# Substitutions in a nanobody against a winged helix-turn-helix protein

A methionine flanked by two leucines lay near the end of the target chain, offering a binder a run of hydrophobic side chains. The target was a winged helix-turn-helix domain-containing protein from an unclassified Streptomyces, possibly a single domain of it, and the binder was a nanobody. All structures were predicted, and each effect came from comparing modelled interfaces rather than from measurement.

Target sequence: MGRTRAAVLHAIATHPGCNTAELAAVLGIGPSGASQHATVLRQAGLVTTLRHRNSAVHTPTSTGLSLLMLHN

Starting nanobody: QVQLQESGGGLEQAGDSLRLSCAASGLTFSTYAMGWFRQAPGKEREFVAYISSNGSFTYYTNSVKGRFTISRDNAKNTVYLQMNSLKPEDTAVYYCARTAPGYYLNRAEAYDYWGQGTQVTVSS

The predicted pose of the binder on its target:
Amino acid sequence: MGRTRAAVLHAIATHPGCNTAELAAVLGIGPSGASQHATVLRQAGLVTTLRHRNSAVHTPTSTGLSLLMLHN
Amino acid sequence: QVQLQESGGGLEQAGDSLRLSCAASGLTFSTYAMGWFRQAPGKEREFVAYISSNGSFTYYTNSVKGRFTISRDNAKNTVYLQMNSLKPEDTAVYYCARTAPGYYLNRAEAYDYWGQGTQVTVSS
Repeated sequence: MGRTRAAVLHAIATHPGCNTAELAAVLGIGPSGASQHATVLRQAGLVTTLRHRNSAVHTPTSTGLSLLMLHN
Repeated sequence: QVQLQESGGGLEQAGDSLRLSCAASGLTFSTYAMGWFRQAPGKEREFVAYISSNGSFTYYTNSVKGRFTISRDNAKNTVYLQMNSLKPEDTAVYYCARTAPGYYLNRAEAYDYWGQGTQVTVSS
């Protein structure tokens, strides 16, 4: 997983339930960039996106969390 | 000026339980995920447990899974580590730490503030 996608997954894992605007703010990028990264992670099975009170919110999957753990 | 202070360490016998606390000072404690690490003499600091900012996700290193529980109380700015069924191999200085922006949750480099540590000693 590339450094950018790892950083996005890390932000979601540390802020579970964040919406795309919050994710963009944490990452210091534009909302469309944050949305694109979240979509890639969701399509890869690393994040789920759910609707909650008019917002799309992101949480990590168990697979996503395991990729944030370096196994030696 | 984030400060973390661990407490609750001590001398225990194998099979005993012990609860560690980590008090944080800072206005934004509830926006940070937290971790526990430990360091035995002559070894590198190793990851023990992780908890997300709202407490909804936890992760444990394999050697403590089922015995240790990480929890948090954001109203008290405190993280806990409940350690049950202690083993001599759990002997270490235990550190709590606050996440930084990073890549891995089980690497010390992903944490930017650390407590001073509390000693846990488990005799057979």

Residues were numbered sequentially along each chain, not by an antibody scheme. The nanobody's three binding loops all reached the target: CDR1 met target Thr14 and His15, CDR2 lay around target Pro16, and CDR3 touched both ends of the target chain. Each mutant was made from the best design so far, initially the starting nanobody.

## Arg53 and Gln101

The first mutant had arginine in place of Ser53, which hydrogen-bonded to the backbone of target Thr14, and glutamine in place of Pro101, which grazed target His10. Under these substitutions, predicted affinity fell. No reliable complex emerged, so any explanation was tentative, but arginine may have been too long for serine's place against the backbone.

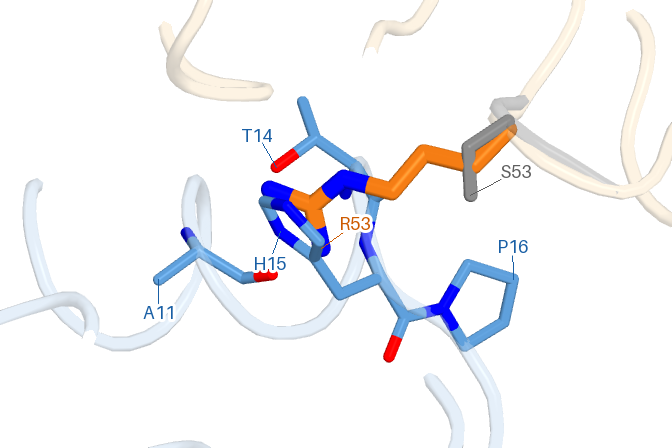
Arginine (orange) in place of Ser53 (gray), laid onto the earlier pose near target Thr14, His15 and Pro16 (blue). The close-ups each come from a single predicted structure, whose polar contacts are dashed; the discussion ignores those that don't recur across predictions.

## Ile99 and Asp103

In CDR3, isoleucine went in place of Thr99, which brushed target Thr14, and aspartate in place of Tyr103, which hydrogen-bonded to target Arg3 and packed against Arg3, Ala6 and Ala7. With both present, modelled binding was weaker than for the best design so far. The binder's position became uncertain, perhaps because a small charged group could not replace a ring on that largely nonpolar patch.

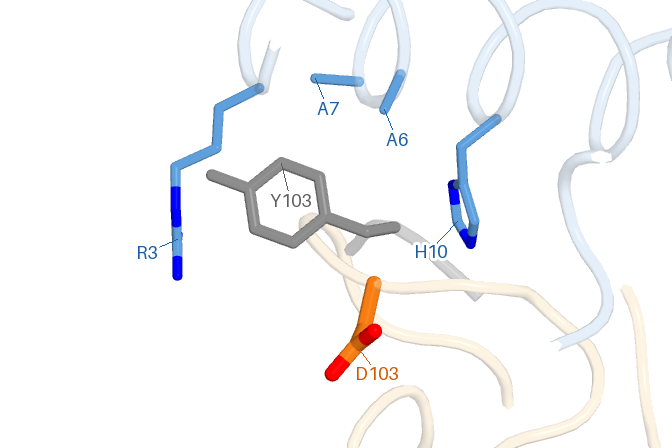
Aspartate in place of Tyr103, superposed on the earlier pose beside target Arg3, Ala6 and Ala7.

## Pro106 and Pro107

Prolines went in place of Asn106 and Arg107. Both original residues touched target Leu70, and Asn106 also bonded to its backbone and contacted target Met69. The binder bearing the prolines underperformed in the prediction and could not be placed reliably. Proline donates no hydrogen bond and restricts the backbone, so the pair may have distorted CDR3.

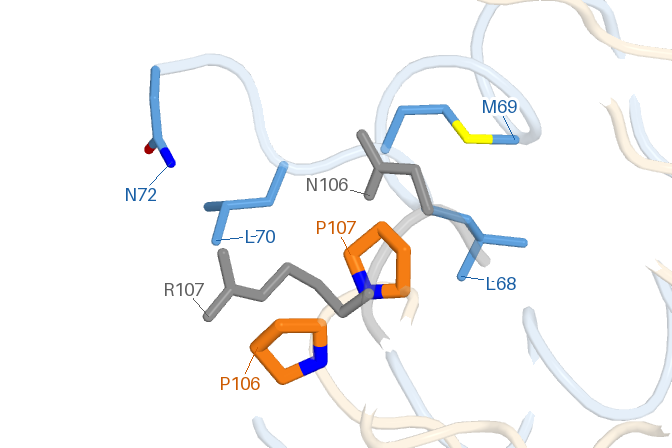
Prolines in place of Asn106 and Arg107, on the earlier pose near target Met69 and Leu70.

## Asp50 and Tyr102

This mutant carried aspartate in place of Tyr50, hydrogen-bonded to the backbone of target Ala13, and tyrosine in place of Gly102, lightly touching target Ala7 and His10. Computed affinity went down, and no dependable pose was found. Aspartate probably lacked the reach for that bond, and a ring may not have fitted glycine's space.

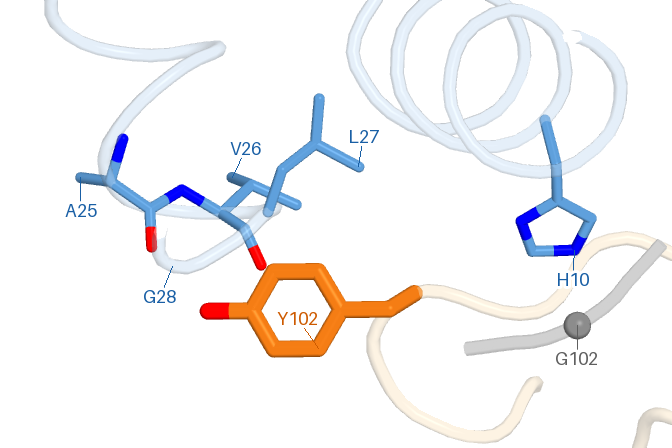
Tyrosine in place of Gly102, overlaid on the earlier pose near target His10 and Val26.

## Gln33 and Met107

Glutamine went in place of Ala33, which sat against target Thr14 from CDR1, and methionine in place of Arg107, which lay on target Leu70. Predicted binding was weaker, with no settled arrangement of the chains. Methionine normally suits a leucine neighbor, so crowding at position 33 seemed plausible, though unproven.

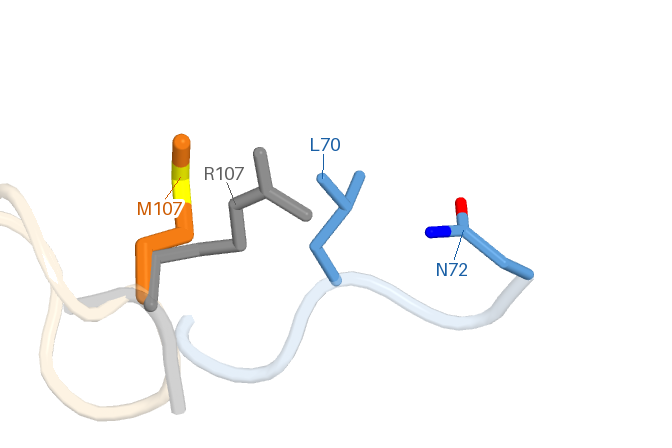
Methionine in place of Arg107, on the earlier pose beside target Leu70 and Asn72.

## Tyr33 and Pro106

Tyrosine in place of Ala33, beside target Thr14, was paired with proline in place of Asn106, beside target Met69 and Leu70. This binder fared worse in the model than the best design so far. Its pose was unresolved, and either added bulk or the loss of asparagine's hydrogen bond could have been responsible.

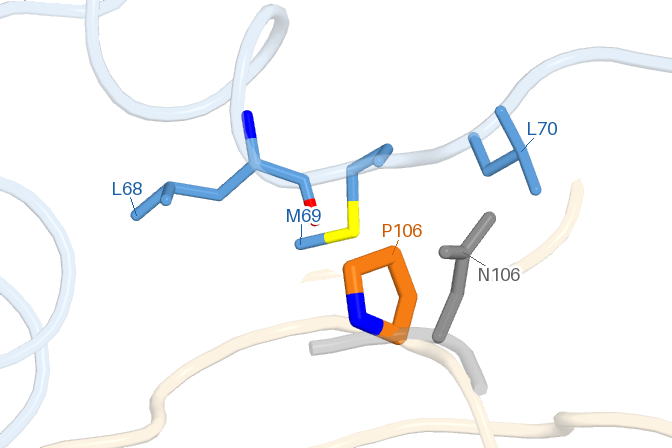
Proline in place of Asn106, laid onto the earlier pose near target Leu68, Met69 and Leu70.

## Leu54 and Lys59

In CDR2, leucine went in place of Asn54, which skimmed target Pro16, and lysine in place of Tyr59, which rested on target Met69. Under this pair, expected affinity dropped. The model gave no trustworthy complex, and a charged lysine may have been a poor partner for methionine.

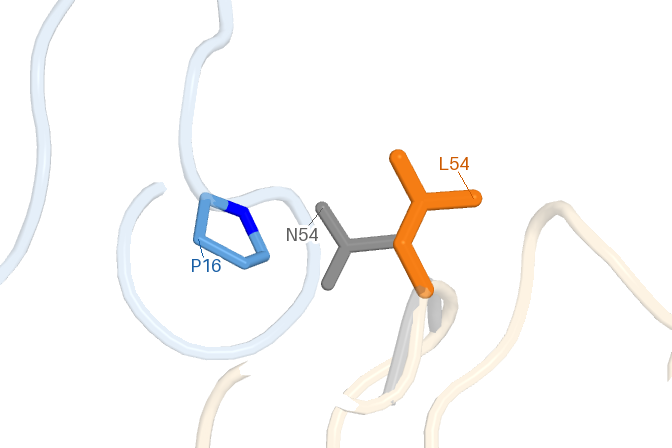
Leucine in place of Asn54, superposed on the earlier pose by target Pro16.

## Ala99 and Arg103

The next mutant had alanine in place of Thr99, at the edge of target Thr14, and arginine in place of Tyr103, against target Arg3, Ala6 and Ala7. With these in place, modelled binding weakened and the docking was uncertain. Repulsion from target Arg3 was conceivable, although mutants with either charge at 103 had now lost ground, suggesting a need for nonpolar surface.

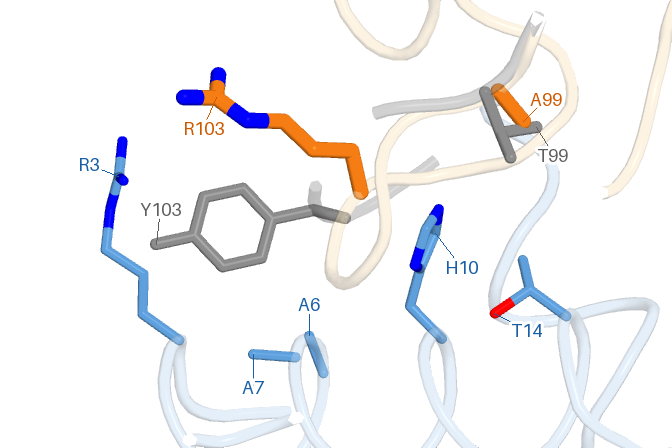
Alanine in place of Thr99 and arginine in place of Tyr103, on the earlier pose near target Arg3, His10 and Thr14.

## Leu101 and Ile105

Leucine went in place of Pro101, which grazed target His10, and isoleucine in place of Leu105, which touched target His10, Leu68 and Met69 and shared a backbone hydrogen bond with Leu68. The mutant underperformed in the prediction, without a clear pose. Both mutants lacking Pro101 had done so, hinting that its rigidity shaped CDR3, but neither isolated it.

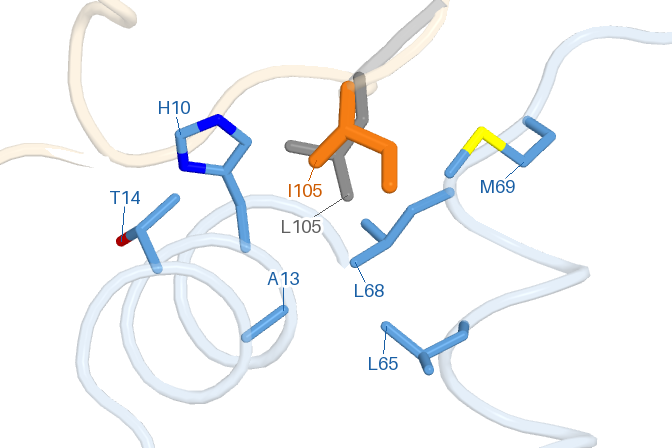
Isoleucine in place of Leu105, overlaid on the earlier pose near target His10, Leu68 and Met69.

## Gly105 and Gly106

Glycines went in place of Leu105 and Asn106, which together covered target Leu68, Met69 and Leu70. Predicted affinity declined, and the binder found no definite position. Removing both side chains probably sacrificed packing and loosened the loop.

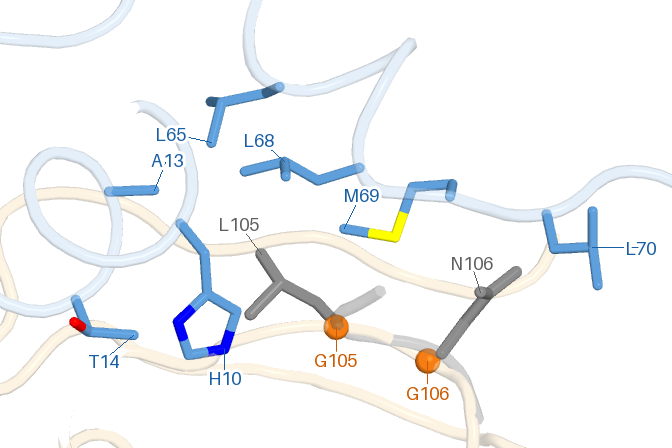
Glycines in place of Leu105 and Asn106, on the earlier pose beside target Leu68, Met69 and Leu70.

## Ile57 and Phe103

Isoleucine went in place of Phe57, which contacted target Pro16, Thr59, Pro60 and Leu65, and phenylalanine in place of Tyr103, which was bonded to target Arg3. With these in place, predicted binding was far stronger, and the mutant became the best design so far.

Ile57 kept all those contacts but Thr59. Phe103 left target Arg3 and Ala7, stayed on Ala6, and gained Met1, Leu67 and Leu68, while binder Leu105 lost target His10. Without its hydroxyl, the ring apparently settled into a more hydrophobic niche, though Ile57 may have shared the credit.

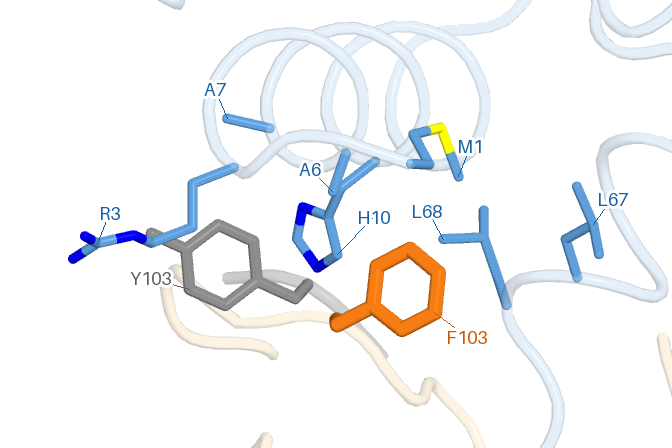
Phenylalanine in place of Tyr103, with target Met1, Arg3, Ala6, Leu67 and Leu68.

## Asp52 and Met107

On this new background, aspartate went in place of Ser52, against target Pro16, and methionine in place of Arg107, against target Leu70. The binder bearing them did far worse in the model and had no credible pose. Burying a charge against proline may have been costly, although Met107 had now appeared in two weakened mutants.

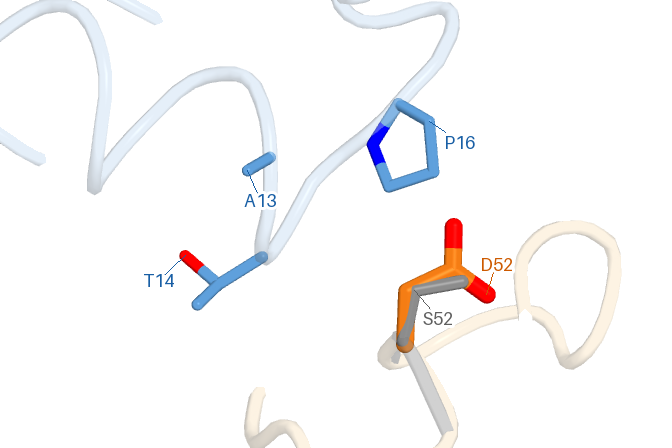
Aspartate in place of Ser52, laid onto the earlier pose near target Ala13, Thr14 and Pro16.

## Tyr33 and Leu59

Tyrosine in place of Ala33, next to target Thr14, was combined with leucine in place of Tyr59, next to target Met69. Computed affinity fell steeply, leaving the complex undefined. Leucine preserved hydrophobic character, so the large ring at 33 was the likelier cause.

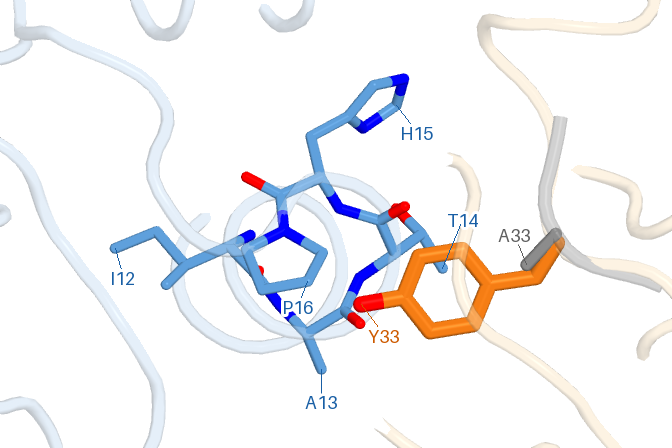
Tyrosine in place of Ala33, superposed on the earlier pose near target Ala13, Thr14 and His15.

## Ala59 and Ile105

Alanine went in place of Tyr59, on target Met69, and isoleucine in place of Leu105, on target Leu68 and Met69. Modelled binding was weaker than for the best design so far. Ile105 retained leucine's contacts, including the backbone bond, but Ala59 only brushed target Leu65 and Met69. Framework Phe47 of the binder gained contact with the methionine, evidently without making up for the lost bulk.

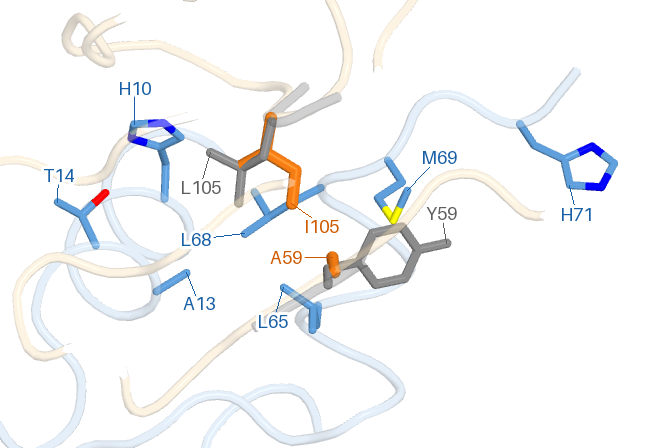
Alanine in place of Tyr59 and isoleucine in place of Leu105, near target Leu65, Leu68 and Met69.

## Ser33 and Leu54

This mutant had serine in place of Ala33, against target Thr14, and leucine in place of Asn54, which by then hydrogen-bonded to the backbone of target Pro16. It fell far short in the prediction and could not be positioned with confidence. Leucine's side chain could not form such a bond, and even serine's hydroxyl may have been unwelcome at 33.

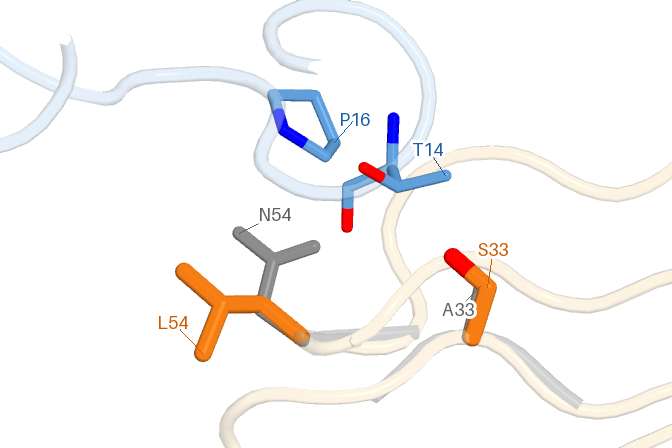
Serine in place of Ala33 and leucine in place of Asn54, on the earlier pose by target Thr14 and Pro16.

## Ile99 and Pro108

Isoleucine went in place of Thr99, which just reached target Thr14, and proline in place of Ala108, which had no lasting target contact. Under these substitutions, predicted affinity rose, and both were carried forward. Ile99 now packed against Thr14, probably filling a gap, while Pro108 stayed off the target but may have stiffened CDR3. The earlier decline with Ile99 therefore more likely reflected Asp103.

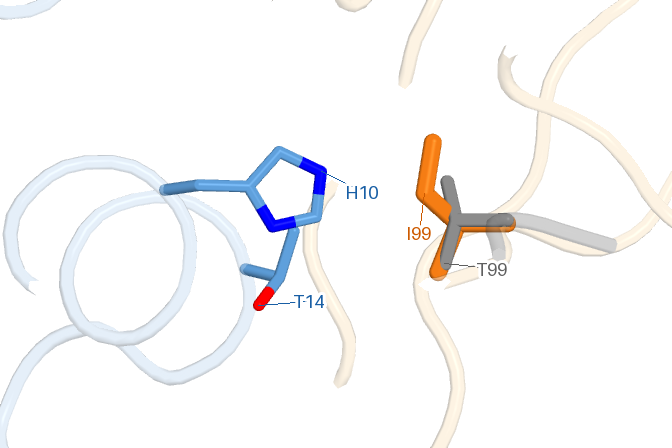
Isoleucine in place of Thr99, beside target His10 and Thr14.

## Val57 and Asn104

Valine went in place of Ile57, on target Pro16, Pro60 and Leu65, and asparagine in place of Tyr104, which spanned target Leu68, Met69 and Leu70. With these present, expected binding was much weaker. Val57 kept the same partners, but Asn104 touched only target Asn72, and binder Asn106 and Arg107 lost hold of Leu70. The tyrosine ring seemed to have anchored this whole stretch.

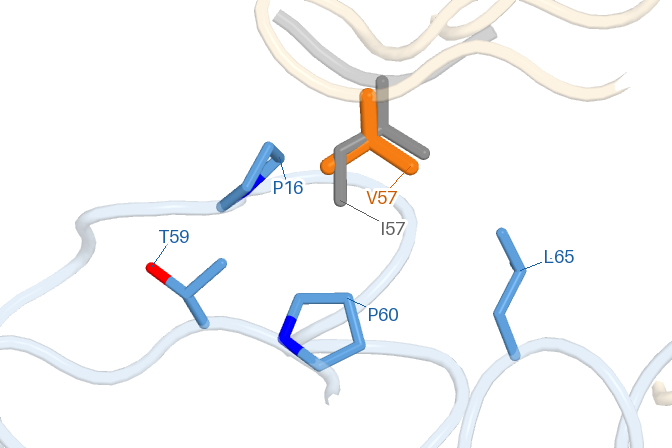
Valine in place of Ile57, near target Pro16, Pro60 and Leu65.

## Leu99 and Tyr107

Leucine went in place of Ile99, against target Thr14, and tyrosine in place of Arg107, against target Leu70. The binder bearing them was predicted to underperform the best design so far. Tyr107 still lay on Leu70, whereas Leu99 merely grazed target His10 and Thr14, suggesting that isoleucine's branching near the backbone fitted better.

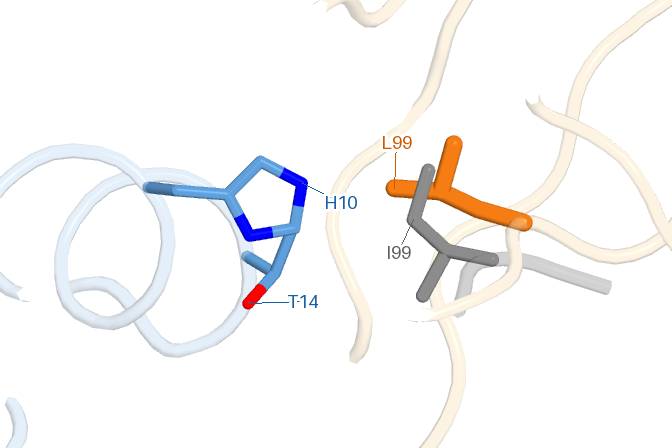
Leucine in place of Ile99, beside target His10 and Thr14.

## Asp53 and Ile59

Aspartate went in place of Ser53, which bonded to the backbone of target Thr14 through both its own backbone and its side chain, and isoleucine in place of Tyr59, on target Met69. Computed affinity went up, and both substitutions were kept.

Asp53 retained the bond between backbones, while its side chain packed against and hydrogen-bonded to target His15, a natural partner for a carboxylate. Ile59 stayed on Met69, joined by binder Phe47. Binder Thr31 lost its bond to His15, and Leu105 its contact with Met69. The new bond plausibly helped, but the two substitutions were not separated.

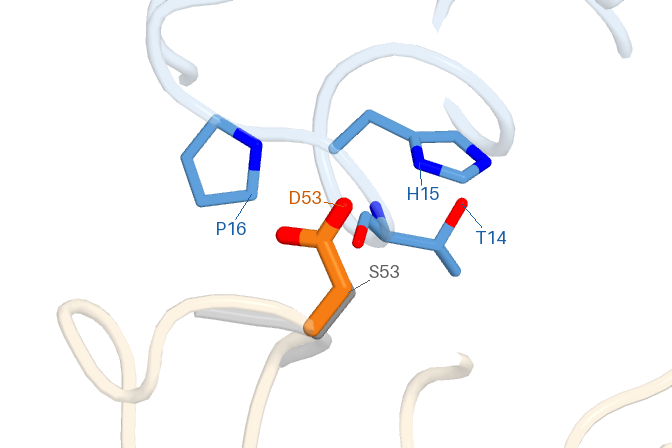
Aspartate in place of Ser53, with target Thr14, His15 and Pro16.

## What the predictions favored

The best design overall carried Asp53, Ile57, Ile59, Ile99, Phe103 and Pro108. It had a confidently modelled interface and far stronger predicted binding than the starting nanobody.

Final nanobody: QVQLQESGGGLEQAGDSLRLSCAASGLTFSTYAMGWFRQAPGKEREFVAYISDNGSITIYTNSVKGRFTISRDNAKNTVYLQMNSLKPEDTAVYYCARIAPGFYLNRPEAYDYWGQGTQVTVSS

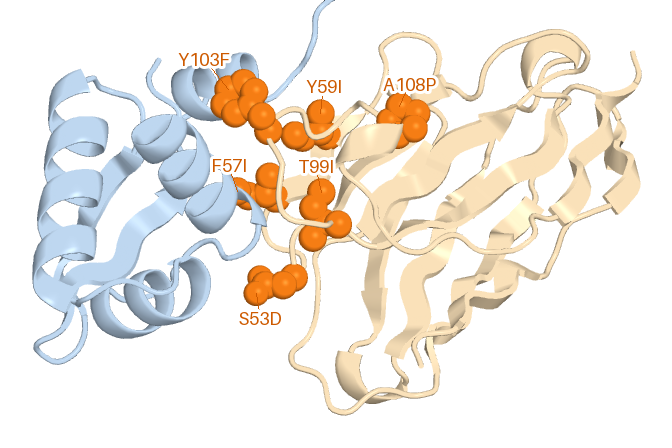
The final complex, with the target pale blue, the binder pale orange and the substituted side chains as orange spheres.

The predictions favored hydrophobic cover for the target's nonpolar surface: phenylalanine at binder position 103 among target Met1, Ala6, Leu67 and Leu68, tyrosine at 104 across Leu68 to Leu70, and isoleucines at 57 and 59 against Pro16 and Met69, respectively. Binder Leu105 and Asn106 added hydrogen bonds to the target backbone, and Arg107 lay on Leu70.

Around target Ala13 to Pro16, they favored close fit and well-placed polar groups: small binder residues at 33 and 52, isoleucine at 99, and hydrogen bonds from Tyr50, Asp53 and Asn54.

Because substitutions came in pairs, the warnings were inferences. The predictions argued against anything larger than alanine at 33, charge at 52, 59 or 103, small side chains at 59 or 104, replacing Pro101, and runs of proline or glycine within positions 105 to 107.